The surface that the binder covers on this target, a GlcG/HbpS family heme-binding protein from Sodalis, is a strand edge flanked by helices. The binder is a 65-residue minibinder. All structures and outcomes here are computational predictions, not measurements.

Target: MAFGAHHRCPPLPRLLAQRKAYTALMLRRSTCQVSEEVQRGAMALGVLNDAMLLPMPGGMPIRMQGAVVGAIGISGLPVEQDIALAESWAQRFG

Starting binder: MNRPYETPSKESGKLYSFEIEIDSDGAKLIISSLEDDDIVYVIILKNVSEEELFYLAIEMISEIQ

Predicted complex (target, then binder):
């Protein structure tokens, strides 16, 4: 099953959660911040040429002593809950 | 063969599966609800072992609603 054709029945929340975590890790910001920057015109993700980037809230970098050491992404809940849980779990590592 | 591990949350009793993938971006932990929800948690951590992520998964799932 090819990746693109796999979406005919792939679990979408699994893909979204991975992309949220990836985005927060690469851009070193919550995906809420990324989404706001895109909406405001301060960022255009298309010019970064990275198809995995996703400006969808629910992703959060994990920091230890100020350094980004990882990220978390959550999907499948109402958006406010995805955000709150990502923040709560990210704080647990900090 | 990589099979997901399954374990219940101590907090809610709900059954979750998790799997660990190692790649160039770090170690990735994917936790999925096995009940009626499509809830997924993904954690990427740099410089951690598969064993460390295994224990992290058990700890996180024990606390998930």
């Amino acid at each position: 099953m090819a990746f693109g054709a796999h979406h005919r029945c792939p679990p979408l929340p699994r893909l979204l959660a991975q992309r949220k975590a990836y985005t927060a890790l690469m851009l070193r910001r919550s995906t809420c911040q990324v989404s706001e920057e895109v909406q405001r015109g301060a960022m255009a993700l298309g010019v970064l040429n990275d198809a995995m980037l996703l400006p969808m809230p629910g992703g959060m970098p994990i920091r230890m002593q100020g350094a980004v050491v990882g990220a978390i992404g959550i999907s499948g809940l109402p958006v406010e809950q995805d955000i709150a849980l990502a923040e709560s779990w990210a704080q647990r590592f900090g | 063969m990589n099979r997901p591990y399954e374990t219940p949350s101590k907090e809610s009793g709900k059954l979750y599966s998790f799997e660990i993938e190692i790649d160039s971006d770090g170690a990735k932990l994917i936790i999925s609800s096995l009940e009626d929800d499509d809830i997924v948690y993904v954690i990427i951590l740099k410089n951690v072992s598969e064993e460390e992520l295994f224990y992290l998964a058990i700890e996180m799932i024990s606390e998930i609603q």

At the start, binder strand 4 pairs with the target backbone at Ala71, Gly73 and Ser75. On one side, the binder's sheet meets the target helix bearing Arg14 and Gln18. On the other, the binder's helix lies against target Trp89, Arg92 and Phe93. Every change is in the binder, and each variant is built on and compared with the running best.

Problem. How does V42I+I44E, in strand 4, fare?

Solution. It ranks worse. Binder Ile44 packs against target Ala21 and Leu25, whereas Glu44 keeps only the backbone hydrogen bond. At position 42, isoleucine trades target Ala21 for Arg14. A charge probably suits this nonpolar patch poorly, though the changes are not tested separately.

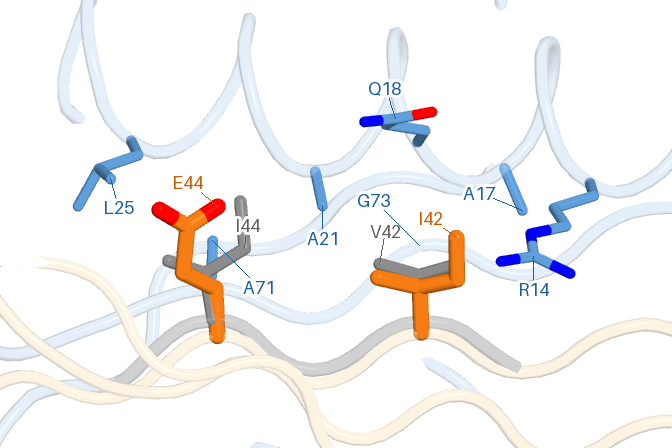
V42I+I44E near target Arg14, Ala21 and Leu25, with old side chains gray, new ones orange and target residues blue. Throughout, dashed lines are the polar contacts of just the one model drawn; the description keeps to bonds found in a majority of the models.

Problem. What follows from I30L+I43Q, in strands 3 and 4?

Solution. The pair is predicted to weaken binding. Binder Leu30 keeps target Arg14 but loses Gln18, and Gln43 gives up isoleucine's packing on target Ile72, making a backbone hydrogen bond to Ala71 instead. The binder shifts, and its salt bridges to target Arg14 break. Putting a polar group at a hydrophobic contact is a plausible cause.

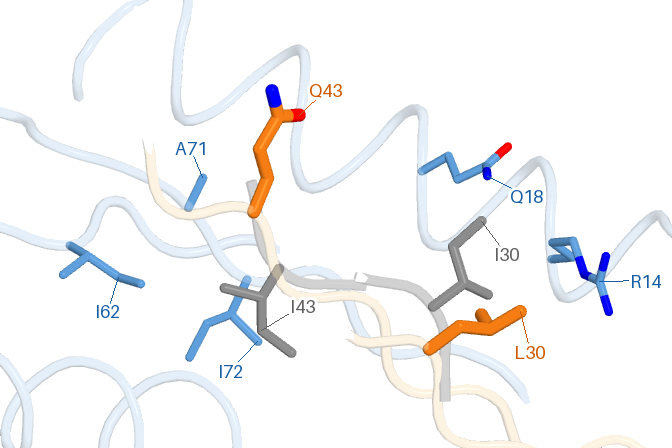
I30L+I43Q with target Arg14, Gln18, Ala71 and Ile72.

Problem. What do the loop changes R3P+N47G do?

Solution. They are predicted to be advantageous, and this variant becomes the running best. Neither position touches the target steadily, before or after. Elsewhere, binder Tyr41 and Ile43 gain contact with target Trp89, and binder Met60 with target Phe93. Proline restricts a backbone and glycine eases turns, so the effect may come through loop shape.

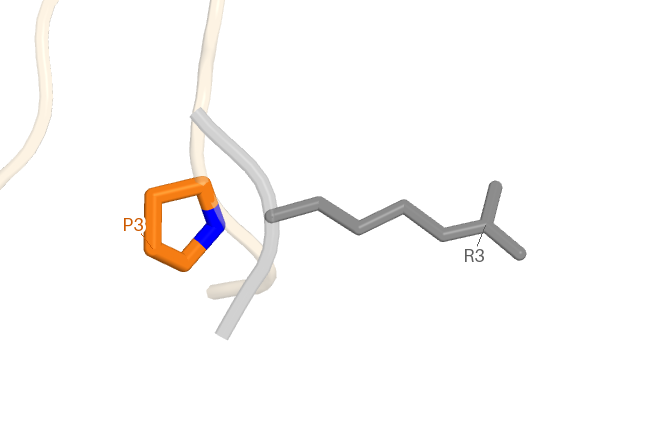
R3P, with no target residue close enough to draw.

Problem. How do tyrosines in strand 3 and the helix, I30Y+L56Y, compare?

Solution. They are predicted to be tolerated, with no gain. Binder Tyr30 lies on target Arg14 and Gln18 as isoleucine did, and Tyr56 takes over leucine's contact with target Phe93. Both sites seem to have room for a ring, although binder Lys28 loses target Gln18.

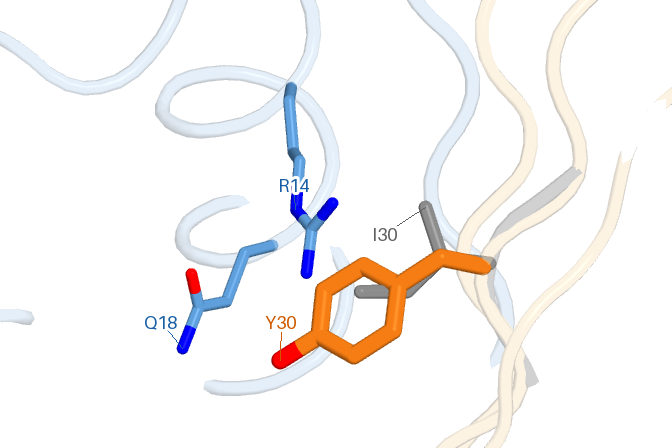
I30Y beside target Arg14 and Gln18.

Problem. What is the effect of E21R+I31L, in strands 2 and 3?

Solution. The variant ranks worse. Binder Glu21's salt bridge with target Arg14 gives way to neighbouring positive charges. Binder Leu31 loses isoleucine's contact with target Trp89, and binder Ile43 and Ile64 lose that ring too. Repulsion or looser packing could be responsible, and this pair cannot separate them.

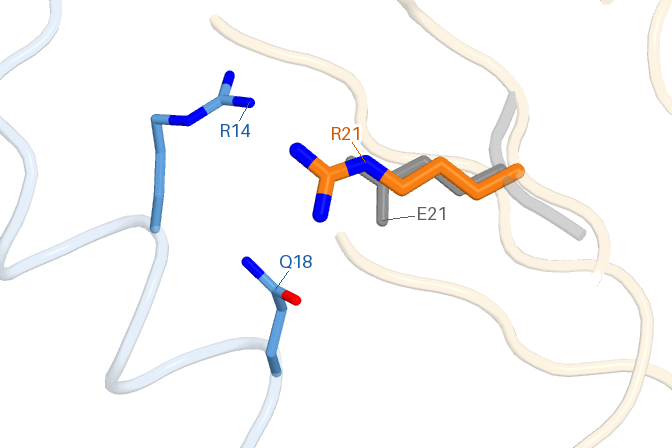
E21R near target Arg14 and Gln18.

Problem. Where does I44F+E63M, in strand 4 and the helix, rank?

Solution. It ranks about level with the running best. Binder Phe44 keeps target Ala21 and Leu25 and also reaches Tyr22. Binder Met63 exchanges the salt bridge to target Arg92 for packing on Trp89. Unlike glutamate, a larger hydrophobic residue preserves the packing at position 44.

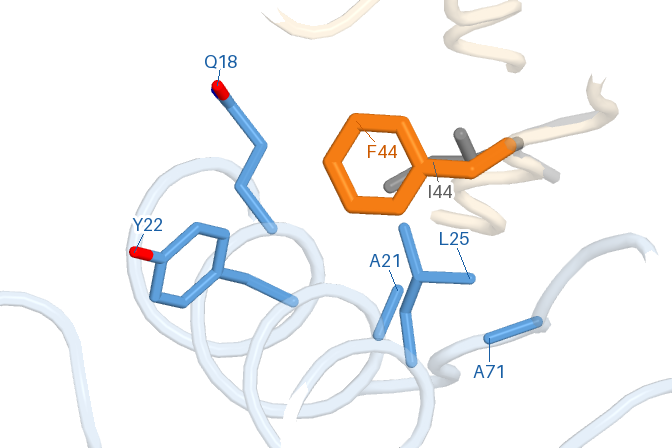
I44F among target Ala21, Tyr22 and Leu25.

Problem. What happens with I31P+E63D, in strand 3 and the helix?

Solution. This is predicted to be severely damaging. Binder Asp63 retains the salt bridge to target Arg92. Binder Pro31 gains a backbone hydrogen bond to target Arg14 but abandons Trp89, while binder Lys28 and Ile30 lose target Gln18. Proline lacks the amide hydrogen used in sheet pairing, so a distorted strand 3 is the likelier explanation.

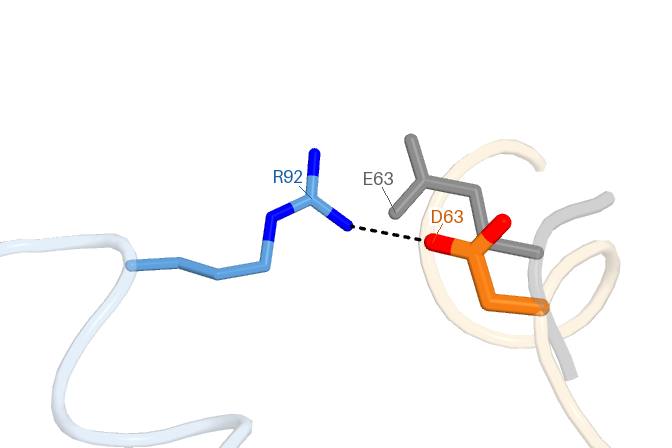
E63D facing target Arg92.

Problem. Do E19D+V40I, in strands 2 and 4, alter the ranking?

Solution. The ranking hardly moves. The shorter binder Asp19 scarcely reaches target Arg14, so glutamate's salt bridge goes. Binder Ile40 reproduces valine's packing on target Pro13, Arg14 and Ala17 and its backbone bond to Ser75. The lost bridge appears dispensable in this setting.

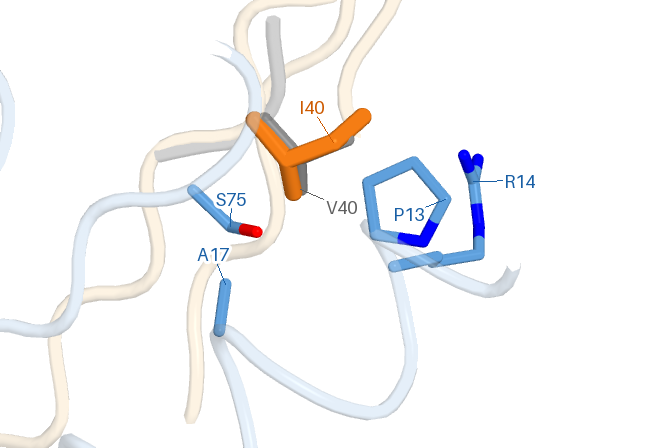
V40I with target Pro13, Arg14, Ala17 and Ser75.

Problem. How does E21K+K28L, in strands 2 and 3, perform?

Solution. It is predicted to be tolerated and is not kept. Binder Lys21 replaces a salt bridge with like charge near target Arg14, and Leu28 only grazes target Gln18, to which lysine hydrogen-bonded. Neither polar contact looks essential, which suggests that charge reversal alone does not explain E21R+I31L.

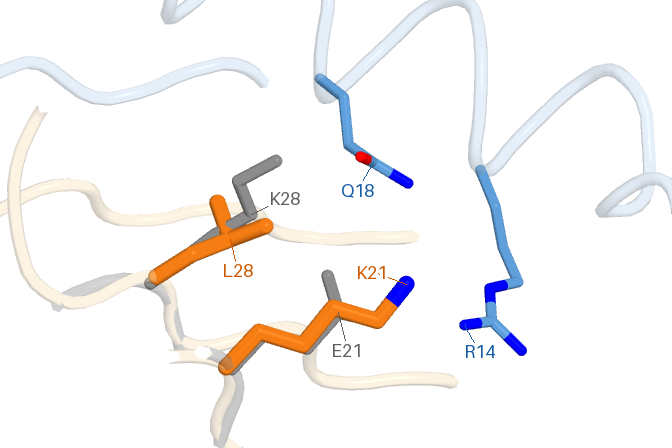
E21K+K28L opposite target Arg14 and Gln18.

Problem. What comes of D25S+L45N, in a loop and strand 4?

Solution. It ranks far worse. Binder Asp25 rests on target Tyr22, but serine has no stable contact. Binder Leu45 packs against target Ile62 and Phe93, whereas asparagine merely brushes Val69 and Gly70. Binder Tyr41 and Ile43 also lose target Trp89. Removing a hydrophobic anchor probably matters, though the loop change may share the cost.

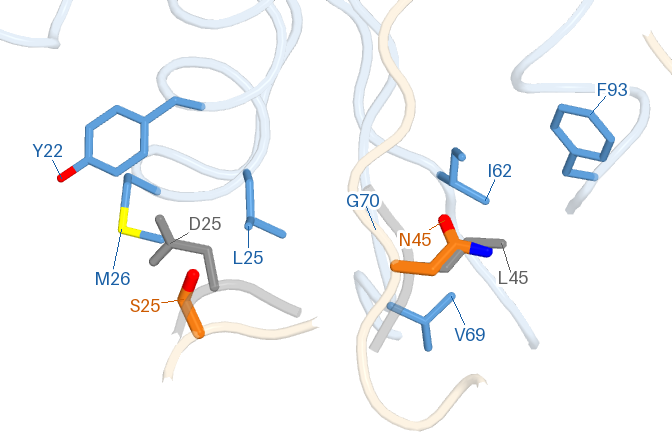
D25S+L45N with target Tyr22, Ile62, Val69, Gly70 and Phe93.

Problem. What results from shortening two strand residues, I30V+I43V?

Solution. Predicted binding is about unchanged. Binder Val30 keeps target Arg14 and loses Gln18, while Val43 keeps target Ile72 and swaps Trp89 for Phe93. Since Leu30 lost the same contact, this points toward glutamine at position 43 as the difficulty in I30L+I43Q.

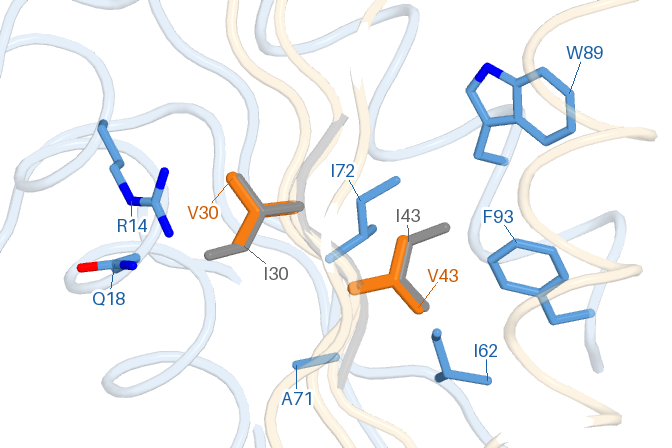
I30V+I43V with target Arg14, Gln18, Ile72, Trp89 and Phe93.

Problem. How is I30K+Y41H, in strands 3 and 4, predicted to affect binding?

Solution. It is predicted to weaken binding. Binder Lys30 replaces packing on target Arg14 and Gln18 with a hydrogen bond to Gln18, while binder Lys28 loses its own. Binder His41 keeps tyrosine's contacts with target Ile74 and Trp89, touches Leu85 and hydrogen-bonds to Trp89. The new polar bonds may not repay the loss of nonpolar surface.

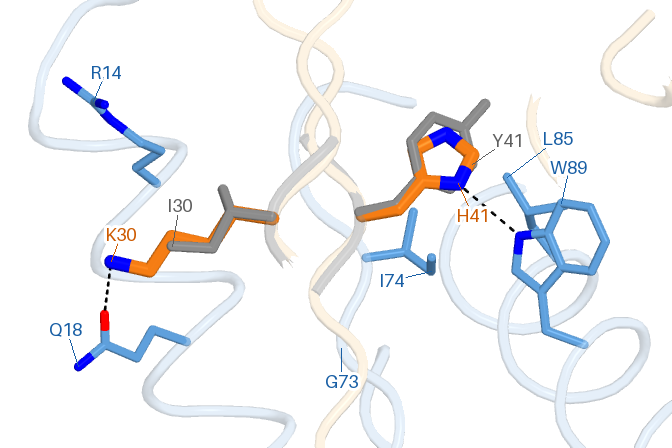
I30K+Y41H with target Arg14, Gln18, Ile74, Leu85 and Trp89.

Problem. What do E6R+S17A, in strands 1 and 2, bring?

Solution. The variant ranks better and becomes the running best, with R3P+N47G retained. Neither position has a lasting target contact in either form, and binder Ile43 and Ile64 lose target Trp89. The contacts do not explain the gain.

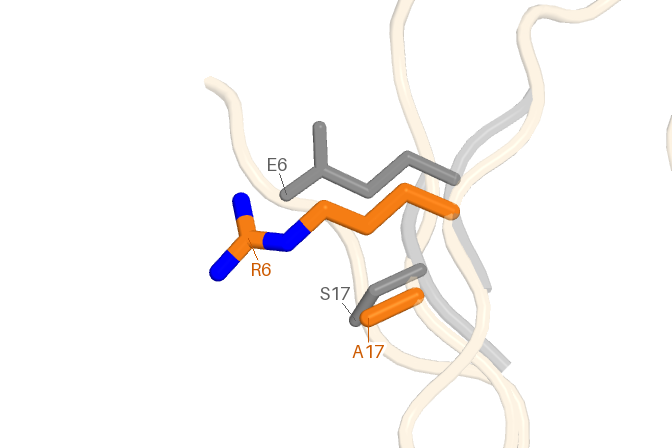
E6R+S17A, with no target residue near enough to show.

Problem. How does S9R+K28M, in strands 1 and 3, compare?

Solution. It is predicted to be damaging. Position 9 has no steady target contact either way. Binder Met28 still packs on target Gln18 but cannot make lysine's hydrogen bond. Binder Asp25, Ile30 and Ile44 also lose target Tyr22, Gln18 and Leu25, respectively, suggesting a looser fit along that helix.

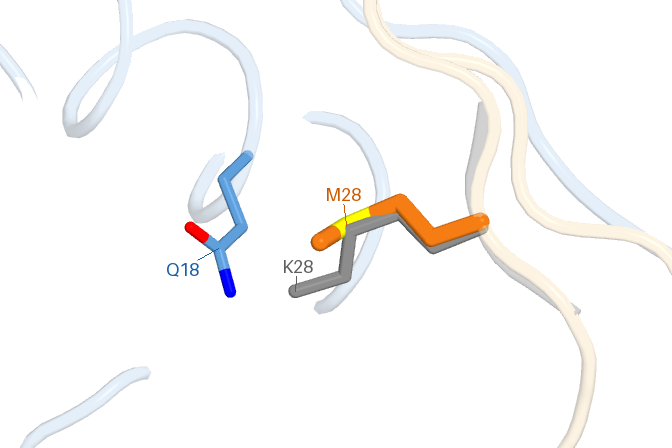
K28M beside target Gln18.

Problem. What about K28M+Q65N, which includes the binder's C-terminal residue?

Solution. This also ranks worse, despite added packing on target Trp89. Position 65 makes no steady contact before or after. Binder Met28 again lacks the hydrogen bond, and binder Asp25 and Ile30 again lose target Tyr22 and Gln18. The repeat implicates methionine. Because leucine was tolerated alongside E21K, the missing bond is unlikely to be the whole reason.

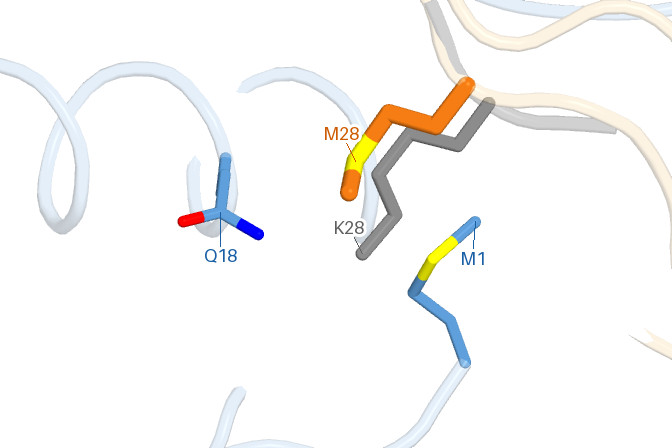
K28M with target Met1 and Gln18.

Problem. What is the outcome of D25E+E63L, in a loop and the helix?

Solution. The pair is predicted to be tolerated, without improvement. The longer binder Glu25 keeps target Tyr22 and adds Leu25. Binder Leu63 gives up the salt bridge and only skims target Trp89 and Arg92. As with methionine here, the bridge seems optional.

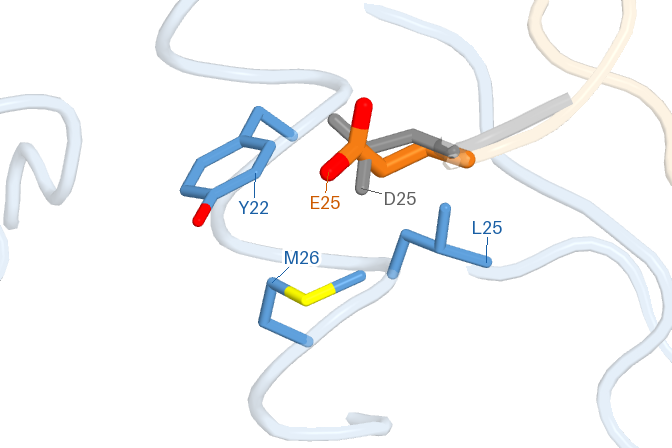
D25E near target Tyr22, Leu25 and Met26.

The overall best carries R3P+E6R+S17A+N47G. It ranks better than the start and has a confidently predicted interface, although none of the changed residues steadily touches the target.

Final binder: MNPPYRTPSKESGKLYAFEIEIDSDGAKLIISSLEDDDIVYVIILKGVSEEELFYLAIEMISEIQ

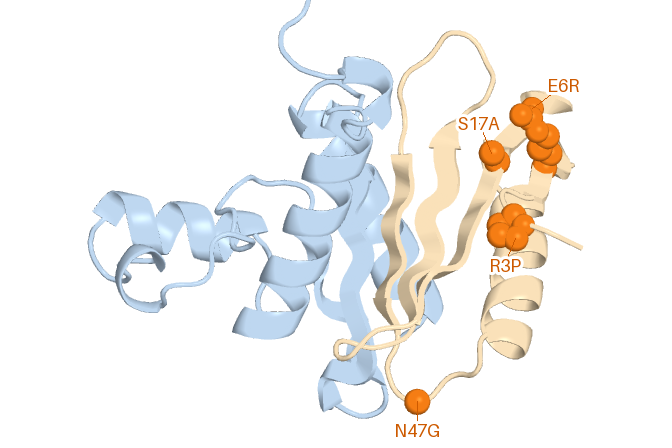
The final complex, with the target pale blue, the binder pale orange and side chains that differ from the start as orange spheres.

For this target, the predictions favor a binder strand that pairs with the backbone from Val69 to Ser75 and carries hydrophobic side chains on both faces. Binder positions 40, 42 and 44 cover the target helix from Pro13 to Leu25, with room for isoleucine at 40 and phenylalanine at 44. On the other face, they favor tyrosine at 41 against target Ile74 and Trp89, isoleucine or valine at 43 against Ile72, and leucine at 45 against Ile62 and Phe93. Hydrophobic residues at binder 56 and 60 cover target Phe93 and Trp89.

Around this core, the predictions favor keeping binder Ile31 and Lys28, isoleucine, valine or tyrosine at 30, and aspartate or glutamate at 25 to reach target Tyr22. Individual salt bridges to target Arg14 and Arg92 appear replaceable. The choices to avoid, all judged from paired changes, are polar or charged residues at 43 to 45, proline in strand 3, methionine at 28, and lysine at 30 together with histidine at 41.